The binder, a nanobody, covered a surface of helices, strands and loops where charged side chains lay among hydrophobic patches. The target was a topoisomerase DNA-binding C4 zinc finger domain-containing protein from Eubacteriales, possibly just one domain of it. Every verdict on binding here is a prediction, grounded in structures that were themselves computed rather than measured.

Target sequence: MNEFIREGWQDCDNCGKEYLVRKVKYPITDSAHTINCPYCYAIVGKVPKGTDDYDLLTKEEMLRRQEDYNSRPECPECGKKMVIREGYSKFWGCSNFPTCNGSRKIQE

Starting nanobody: EVQLQASGGGLVQAGGSLRLSCAASGSTYSIKAMAWYRQSPGKERELVAKSRDGRTYYADSVKGRFTISNDAAKNTVDLQMNSLKPEDTAVYYCNAAGLNPNDPFEFSGVVWGQGTQVTVSS

Predicted complex (target, then binder):
């Protein structure tokens, strides 16, 4: 019987550290697999074939993702976040490219 | 949407080796998962190998012979194929998943790139 996977904060039975479980849409088709504690890699659940998947996050990784998101500029044309792209050199390009062609130079 | 280019295919004798490479281009952001698939004529596409958050999984038909790896410096996903068999003849495709640039707690998909032909002669 497949285990029910509960979203939210959980404690790892093996290492005792607290991690967050979030249900996510995973674009790569997958088989049945395990999910693992992000600290100690002990198995903490099983995901049946053909279901949605889960992202398991440490507090550090949550903060890192938020800091990265907050550090990136918004596109001057559409307001979506920009990402680093490379043409002849690196620059900020709109994350909605090619629908939006906004760009910024990287400030140094 | 990011297109991934697969390369490194070719003709090889049974028992030989090839290394395939899948280079991310465009706006791929913080890749967290990658996979290789193959498709033989008249068959459905099958998963060969995947990597997710540092963990790897392989189809039973290739375990011990194929190795998926990541080269962060080149922004590539590679598939090392050893002890090749005629049954490994197929077009090989890669895909990847990364963080959504506008919501870093969600994933955005990346599309299949062009495949690369691998032909293993007996």
């Amino acid at each position: 019987m497949n285990e029910f996977i509960r979203e939210g904060w959980q404690d790892c039975d093996n290492c005792g550290k607290e991690y967050l479980v979030r249900k996510v849409k995973y674009p790569i088709t997958d088989s049945a697999h395990t999910i693992n504690c992000p600290y100690c890699y002990a198995i903490v659940g099983k995901v049946p074939k053909g279901t949605d998947d889960y992202d398991l996050l440490t507090k550090e990784e949550m903060l890192r993702r938020q800091e990265d998101y907050n550090s990136r500029p918004e596109c001057p044309e559409c307001g979506k976040k920009m990402v680093i792209r490379e043409g002849y050199s690196k620059f900020w390009g709109c994350s909605n490219f090619p629908t939006c062609n906004g760009s910024r130079k990287i400030q140094e | 949407e990011v297109q991934l280019q697969a390369s490194g295919g070719g003709l090889v004798q049974a028992g030989g080796s090839l290394r395939l490479s899948c280079a991310a281009s465009g706006s791929t952001y913080s890749i967290k998962a990658m996979a290789w698939y193959r498709q033989s004529p008249g068959k459905e596409r099958e998963l060969v190998a995947k990597s997710r958050d540092g963990r790897t999984y392989y189809a039973d038909s290739v375990k011990g012979r194929f190795t998926i790896s990541n080269d962060a410096a080149k922004n590539t996903v590679d598939l090392q194929m050893n002890s090749l068999k005629p049954e490994d003849t197929a077009v090989y495709y890669c895909n990847a998943a990364g963080l959504n640039p506008n919501d870093p707690f969600e994933f955005s998909g990346v599309v299949w790139g062009q495949g690369t032909q691998v032909t293993v002669s007996s």

Numbering runs sequentially along each chain, not by an antibody scheme. Substitutions were always in the binder, and the partners named for them belong to the target. Each mutant was built on the incumbent, the best design so far, and compared with it.

Tyr29→Ser/Asn102→Gly/Phe107→Gly had a large loss of affinity as its predicted outcome. Tyr29 in CDR1 had hydrogen-bonded to the target's Asp68. In CDR3, Asn102 had bonded to Ser95 and the Lys81 backbone, and Phe107 had lain against Val24, Tyr26 and Asp55. Glycine could replace neither side chain's contacts, and no reliable pose emerged.

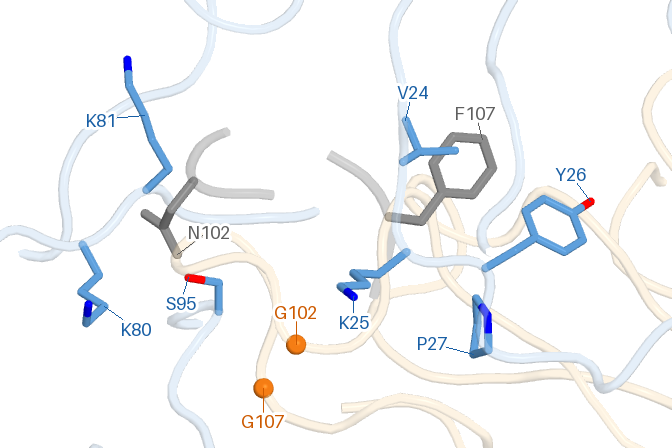
Asn102→Gly/Phe107→Gly laid onto the earlier pose near the target's Lys81, Ser95 and Val24, with old side chains gray, new ones orange and target residues blue. Here and below, any dashes link polar atoms that lie close in one sampled model; a bond that most other predictions lack is treated as absent in the text.

On the prediction, Ser27→Asp/Arg52→Phe/Phe107→Leu would make binding stronger. Ser27 in CDR1 had only grazed the target, whereas Asp27 formed a salt bridge with Arg72 and a hydrogen bond to the Ile84 backbone. In CDR2, Phe52 traded a salt bridge with the target's Asp53 for packing against Val24 and Asp53 through Asp55. Leu107 kept Val24 and Asp55. The pose shifted, and this mutant became the incumbent.

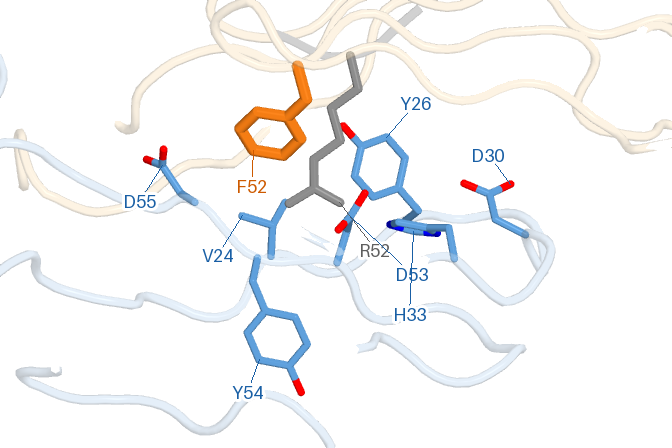
Arg52→Phe beside the target's Val24, Asp53, Tyr54 and Asp55.

For binding, Ala33→Gly/Arg55→Asn/Tyr57→Arg/Pro104→Ala was predicted to be very harmful. Arg57 gained a salt bridge with the target's Asp30, but Asn55 exchanged Asn36 and the Tyr54 backbone for Tyr41. Ala104 lost Arg65, and Gly33 lost a faint touch on Tyr26. These losses, with reduced packing by binder Phe52, may have outweighed the new charge pair.

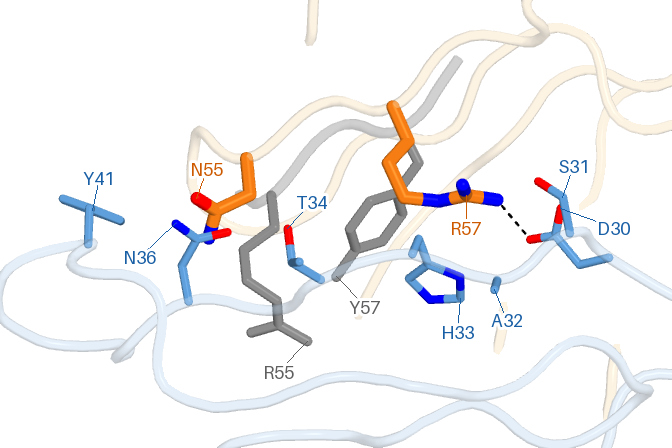
Tyr57→Arg/Arg55→Asn near the target's Asp30, His33, Asn36 and Tyr41.

With Gly26→Ala/Lys32→Tyr/Val110→Pro, the binder was expected to bind far less avidly. Tyr32 replaced a salt bridge to the target's Glu61 with hydrogen bonds to Asp55 and Arg65. Pro110 spread its packing from Pro27 to Tyr26 and Ile28, while Ala26 made no lasting contact. The pose moved and binder Asp27 lost its salt bridge and backbone bond, a possible reason for the decline.

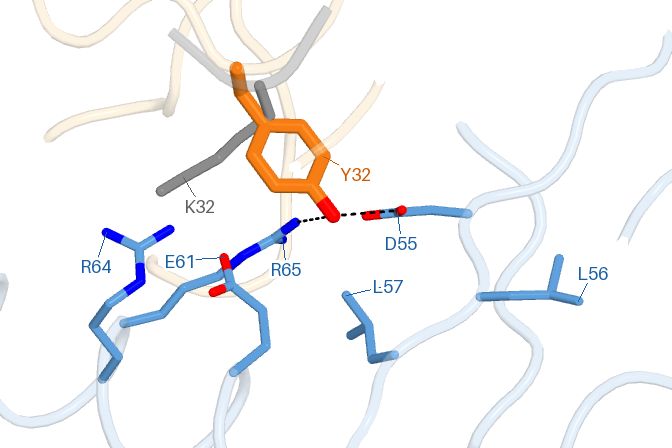
Lys32→Tyr among the target's Asp55, Glu61 and Arg65.

The predicted outcome of Asp27→Ser/Tyr29→Phe/Pro101→Gly/Asn102→Gly was a steep loss of affinity. The mutant gave up the charge facing the target's Arg72, the tyrosine hydroxyl, the proline resting on Val83 and Ser95, and the amide bonded to Lys81 and Ser95. It could not be placed with confidence.

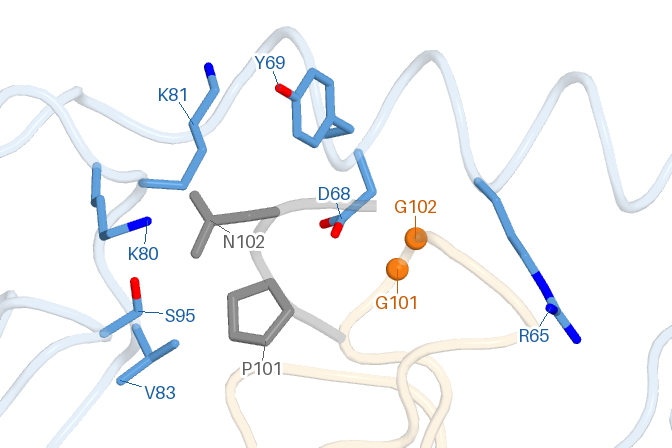
Pro101→Gly/Asn102→Gly laid onto the earlier pose near the target's Lys81, Val83 and Ser95.

As modelled, Asp27→Asn/Phe105→Val/Val110→Ala would make binding much weaker. Neutral Asn27 bonded to the target's Arg85 and the Phe97 backbone instead of Arg72 and Ile84. Val105 still touched Met62 but lost the backbone hydrogen bond to Arg22, and Ala110 left Pro27. The pose also shifted.

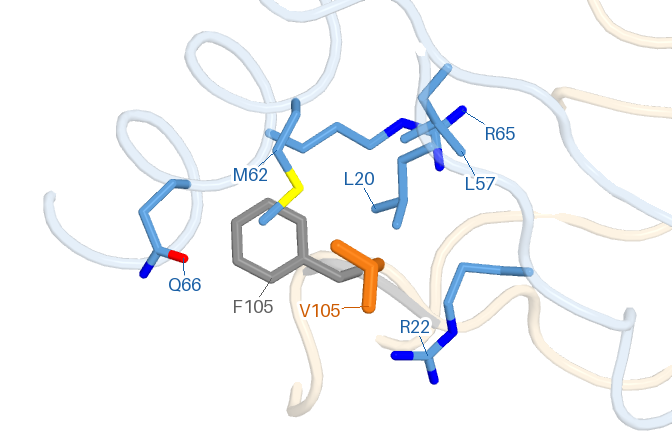
Phe105→Val near the target's Arg22, Leu57 and Met62.

Lys50→Arg/Tyr57→Phe/Leu99→Phe/Phe105→Leu was computed to harm binding badly. Arg50 kept a salt bridge to the target's Asp53 and bonded to His33, but lost Asp30 and Tyr26. Phe57 stayed on His33, and Phe99 added Asp68 to its Arg65 contact. Leu105 packed on Arg22 but lost Met62 and the backbone bond. Even these conservative exchanges apparently disturbed the fit.

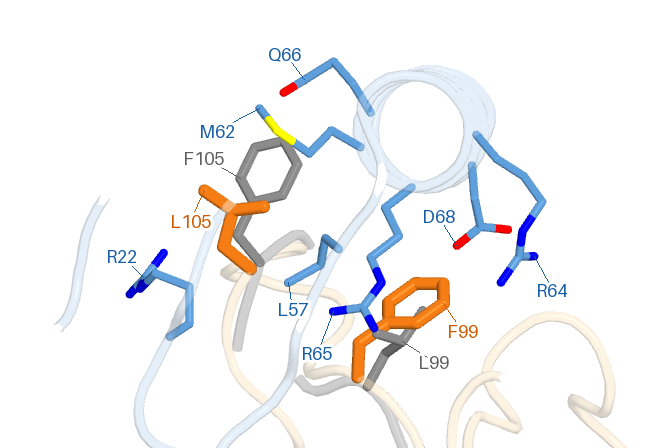
Phe105→Leu/Leu99→Phe near the target's Arg22, Met62, Arg65 and Asp68.

With Asp27→Ser/Lys32→Tyr/Asp53→Tyr/Leu107→Phe, the binder was predicted to hold the target far less tightly. Tyr53 removed a negative charge near the target's Asp55, and Phe107 restored a ring where leucine had met Val24. However, the side chains bridging to Arg72 and Glu61 were both gone, and no trustworthy pose was found.

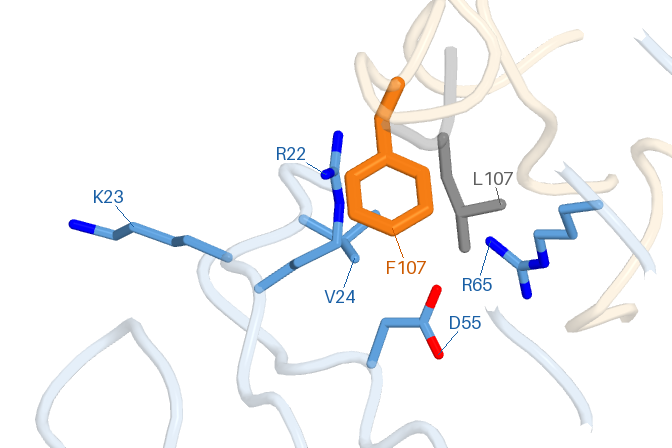
Leu107→Phe near the target's Val24 and Asp55.

Tyr29→Ser/Lys32→Tyr/Phe52→Arg/Asp53→Tyr brought a predicted gain of affinity. Small Ser29 hydrogen-bonded to the target's Arg64, Asp68 and Arg72, where tyrosine had bonded only to the Arg64 backbone. Tyr32 packed on Tyr26 and Asp55, and Tyr53 on Glu61. Arg52 lost the phenylalanine's packing and found no stable partner. Removing like charges near Arg65 and Asp55 may have helped, although the same two tyrosines had featured in the preceding loss, which lacked Asp27. This mutant became the incumbent.

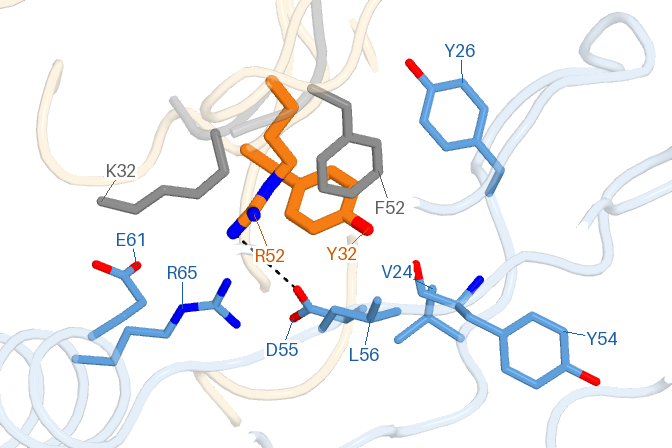
Phe52→Arg/Lys32→Tyr near the target's Val24, Tyr26, Asp55 and Glu61.

By prediction, Asp27→Val/Gly54→Phe/Leu99→Gln would weaken binding greatly. Valine could not pair with the target's Arg72, Phe54 added bulk where glycine had skimmed Tyr41, and Gln99 made polar a side chain that had packed on Arg65. Without a dependable pose, the cause stayed unclear.

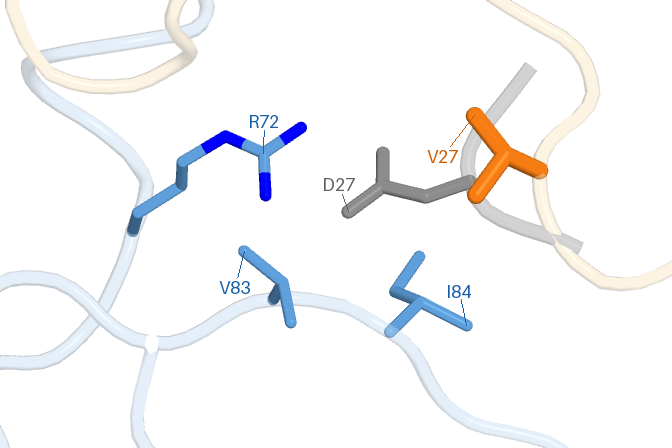
Asp27→Val laid onto the earlier pose beside the target's Arg72, Val83 and Ile84.

For binding, Asp27→Ser/Ser29→Phe/Asn102→Gly was very damaging in the model. Neither Ser27 nor Phe29 held a steady contact, so both positions lost their links to the target's Arg72. Gly102 only brushed Tyr69 and Ser95, with the asparagine's hydrogen bonds gone.

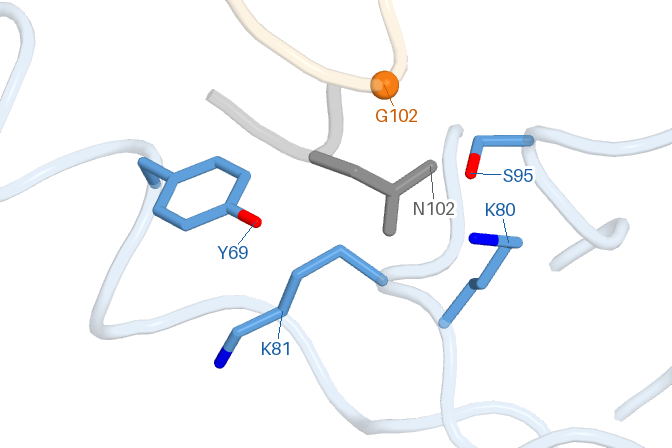
Asn102→Gly near the target's Lys80, Lys81 and Ser95.

With Asp27→Ser/Ser29→Tyr/Glu106→Ser, the binder was expected to bind much less avidly. Ser27 scarcely reached the target's Val83 and Ile84. Tyr29 leaned on Asp68 and Arg72 without serine's hydrogen bonds, and Ser106 in CDR3 lost the salt bridge to Arg22. Two target arginines had thus lost acidic partners.

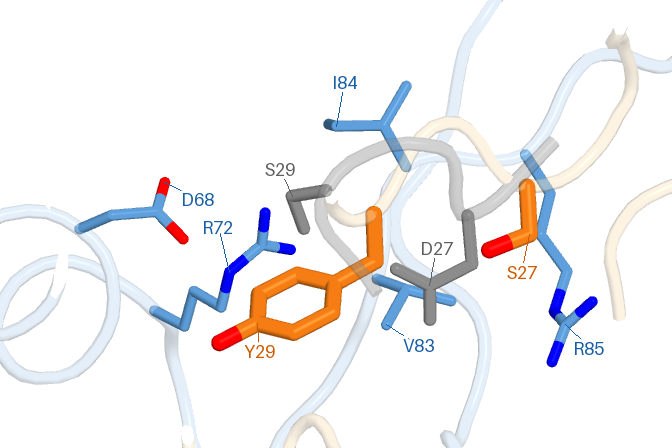
Ser29→Tyr/Asp27→Ser near the target's Asp68, Arg72 and Ile84, with the old binder laid onto the new pose.

Asp27→Ser/Asn102→Asp/Val110→Pro gave a large predicted loss of affinity. The acid facing the target's Arg72 was removed, and proline replaced the valine on Pro27 and Ile28. Asp102 might seem suited to nearby Lys80, but unlike asparagine its side chain cannot donate a hydrogen bond to a backbone carbonyl. No credible pose was available to test that idea.

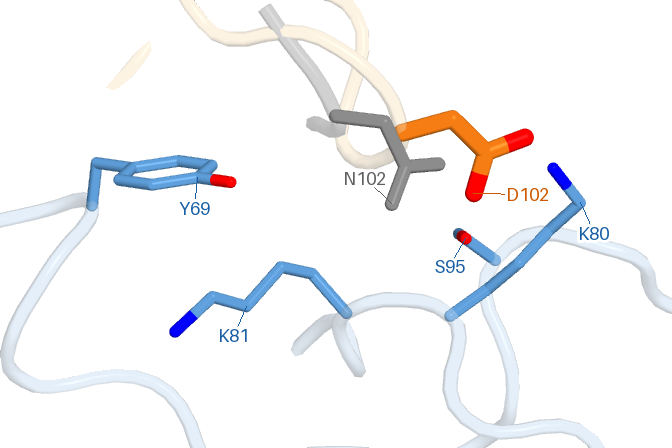
Asn102→Asp laid onto the earlier pose near the target's Lys80, Lys81 and Ser95.

On the prediction, Asp27→Ser/Glu106→Ser/Val110→Ile would make binding weaker. Ser27 retained the hydrogen bond to the target's Ile84 backbone, and Ile110 packed on Pro27 and Ile28 as valine had. The lost salt bridges to Arg72 and Arg22 were the likelier cost.

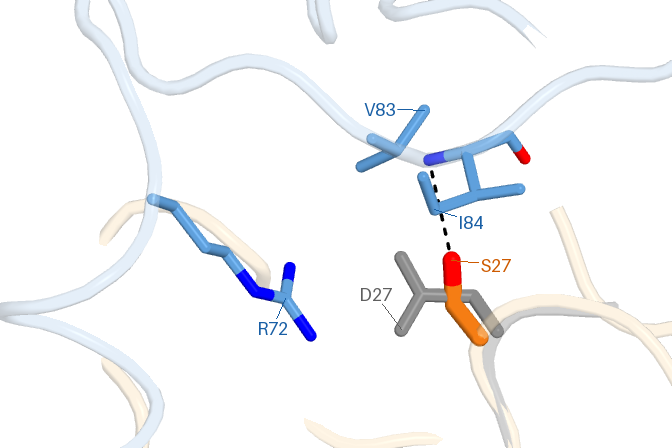
Asp27→Ser beside the target's Arg72, Val83 and Ile84.

For binding, Gly26→Ala/Gly98→Leu/Val110→Pro was predicted to be beneficial. Ala26 only skimmed the target, Leu98 made no steady contact, and Pro110 kept Pro27 and Ile28. Elsewhere, binder Asp27 gained packing on Val83 and Tyr32 a hydrogen bond to Asp55. The substituted residues' own contacts did not explain the gain, though stiffer loops might. This mutant became the incumbent.

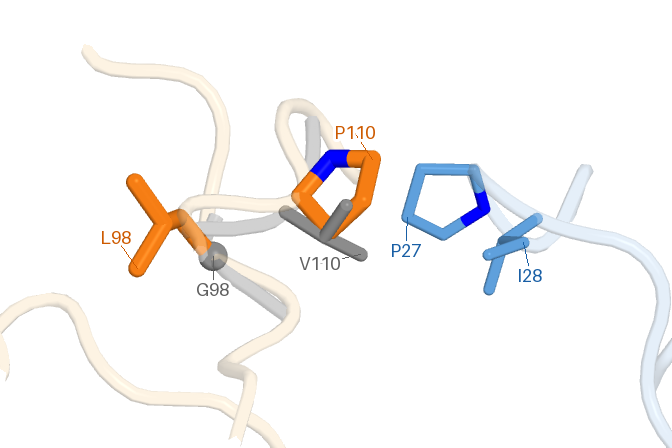
Val110→Pro/Gly98→Leu with the target's Pro27 and Ile28.

With Ala26→Gly/Asp27→Ser/Tyr32→Ala, the binder was modelled to bind far less avidly. The mutant restored a flexible glycine to CDR1 and removed both the charge paired with the target's Arg72 and the ring lying on Tyr26 and Asp55. Its placement was too uncertain to interpret.

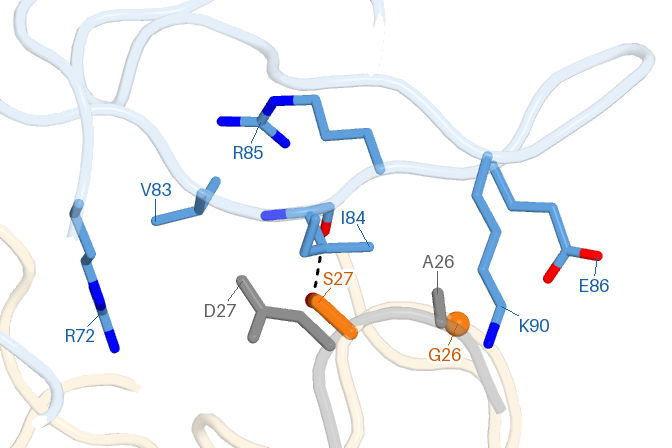
Asp27→Ser/Ala26→Gly near the target's Arg72, Ile84 and Glu86.

The best design overall was the incumbent carrying Gly26→Ala/Ser27→Asp/Tyr29→Ser/Lys32→Tyr/Asp53→Tyr/Gly98→Leu/Phe107→Leu/Val110→Pro, with position 52 back at arginine. Its predicted binding was far better than that of the start, and its modelled interface was confident.

Final sequence: EVQLQASGGGLVQAGGSLRLSCAASADTSSIYAMAWYRQSPGKERELVAKSRYGRTYYADSVKGRFTISNDAAKNTVDLQMNSLKPEDTAVYYCNAALLNPNDPFELSGPVWGQGTQVTVSS

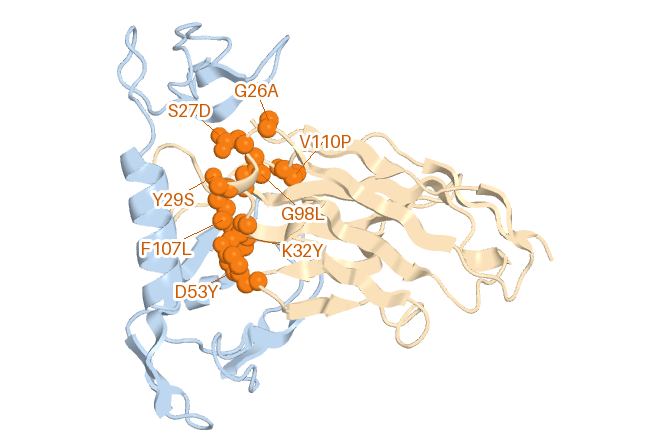
The final complex, with the target pale blue, the binder pale orange and side chains that differ from the start as orange spheres.

No substitution was tested alone, so the preferences are inferences. Above all, the predictions favored an acid at binder position 27, facing the target's Arg72 and Ile84, as every mutant that replaced it fared worse. Alongside it they favored a small hydrogen-bonding serine at 29, and tyrosines at 32 and 53 against the target's Asp55 and Glu61. In the final model, binder Lys50 and Arg52 paired with the target's Asp30 and Asp53.

In CDR3, the predictions favored an amide at 102 for the target's Lys81 and Ser95, an aromatic ring at 105 among Arg22, Leu57, Met62 and Arg65, and an acid at 106 for Arg22. Hydrophobic Leu107 and Pro110 covered the target's patch from Val24 to Ile28. They disfavored neutralizing either acid, shrinking Phe105, putting glycine at 102, or returning a ring to 29. Ser29, Tyr32, Tyr53 and Pro110 each appeared in both gains and losses, so their predicted value seemed to depend on the rest of the interface staying in place.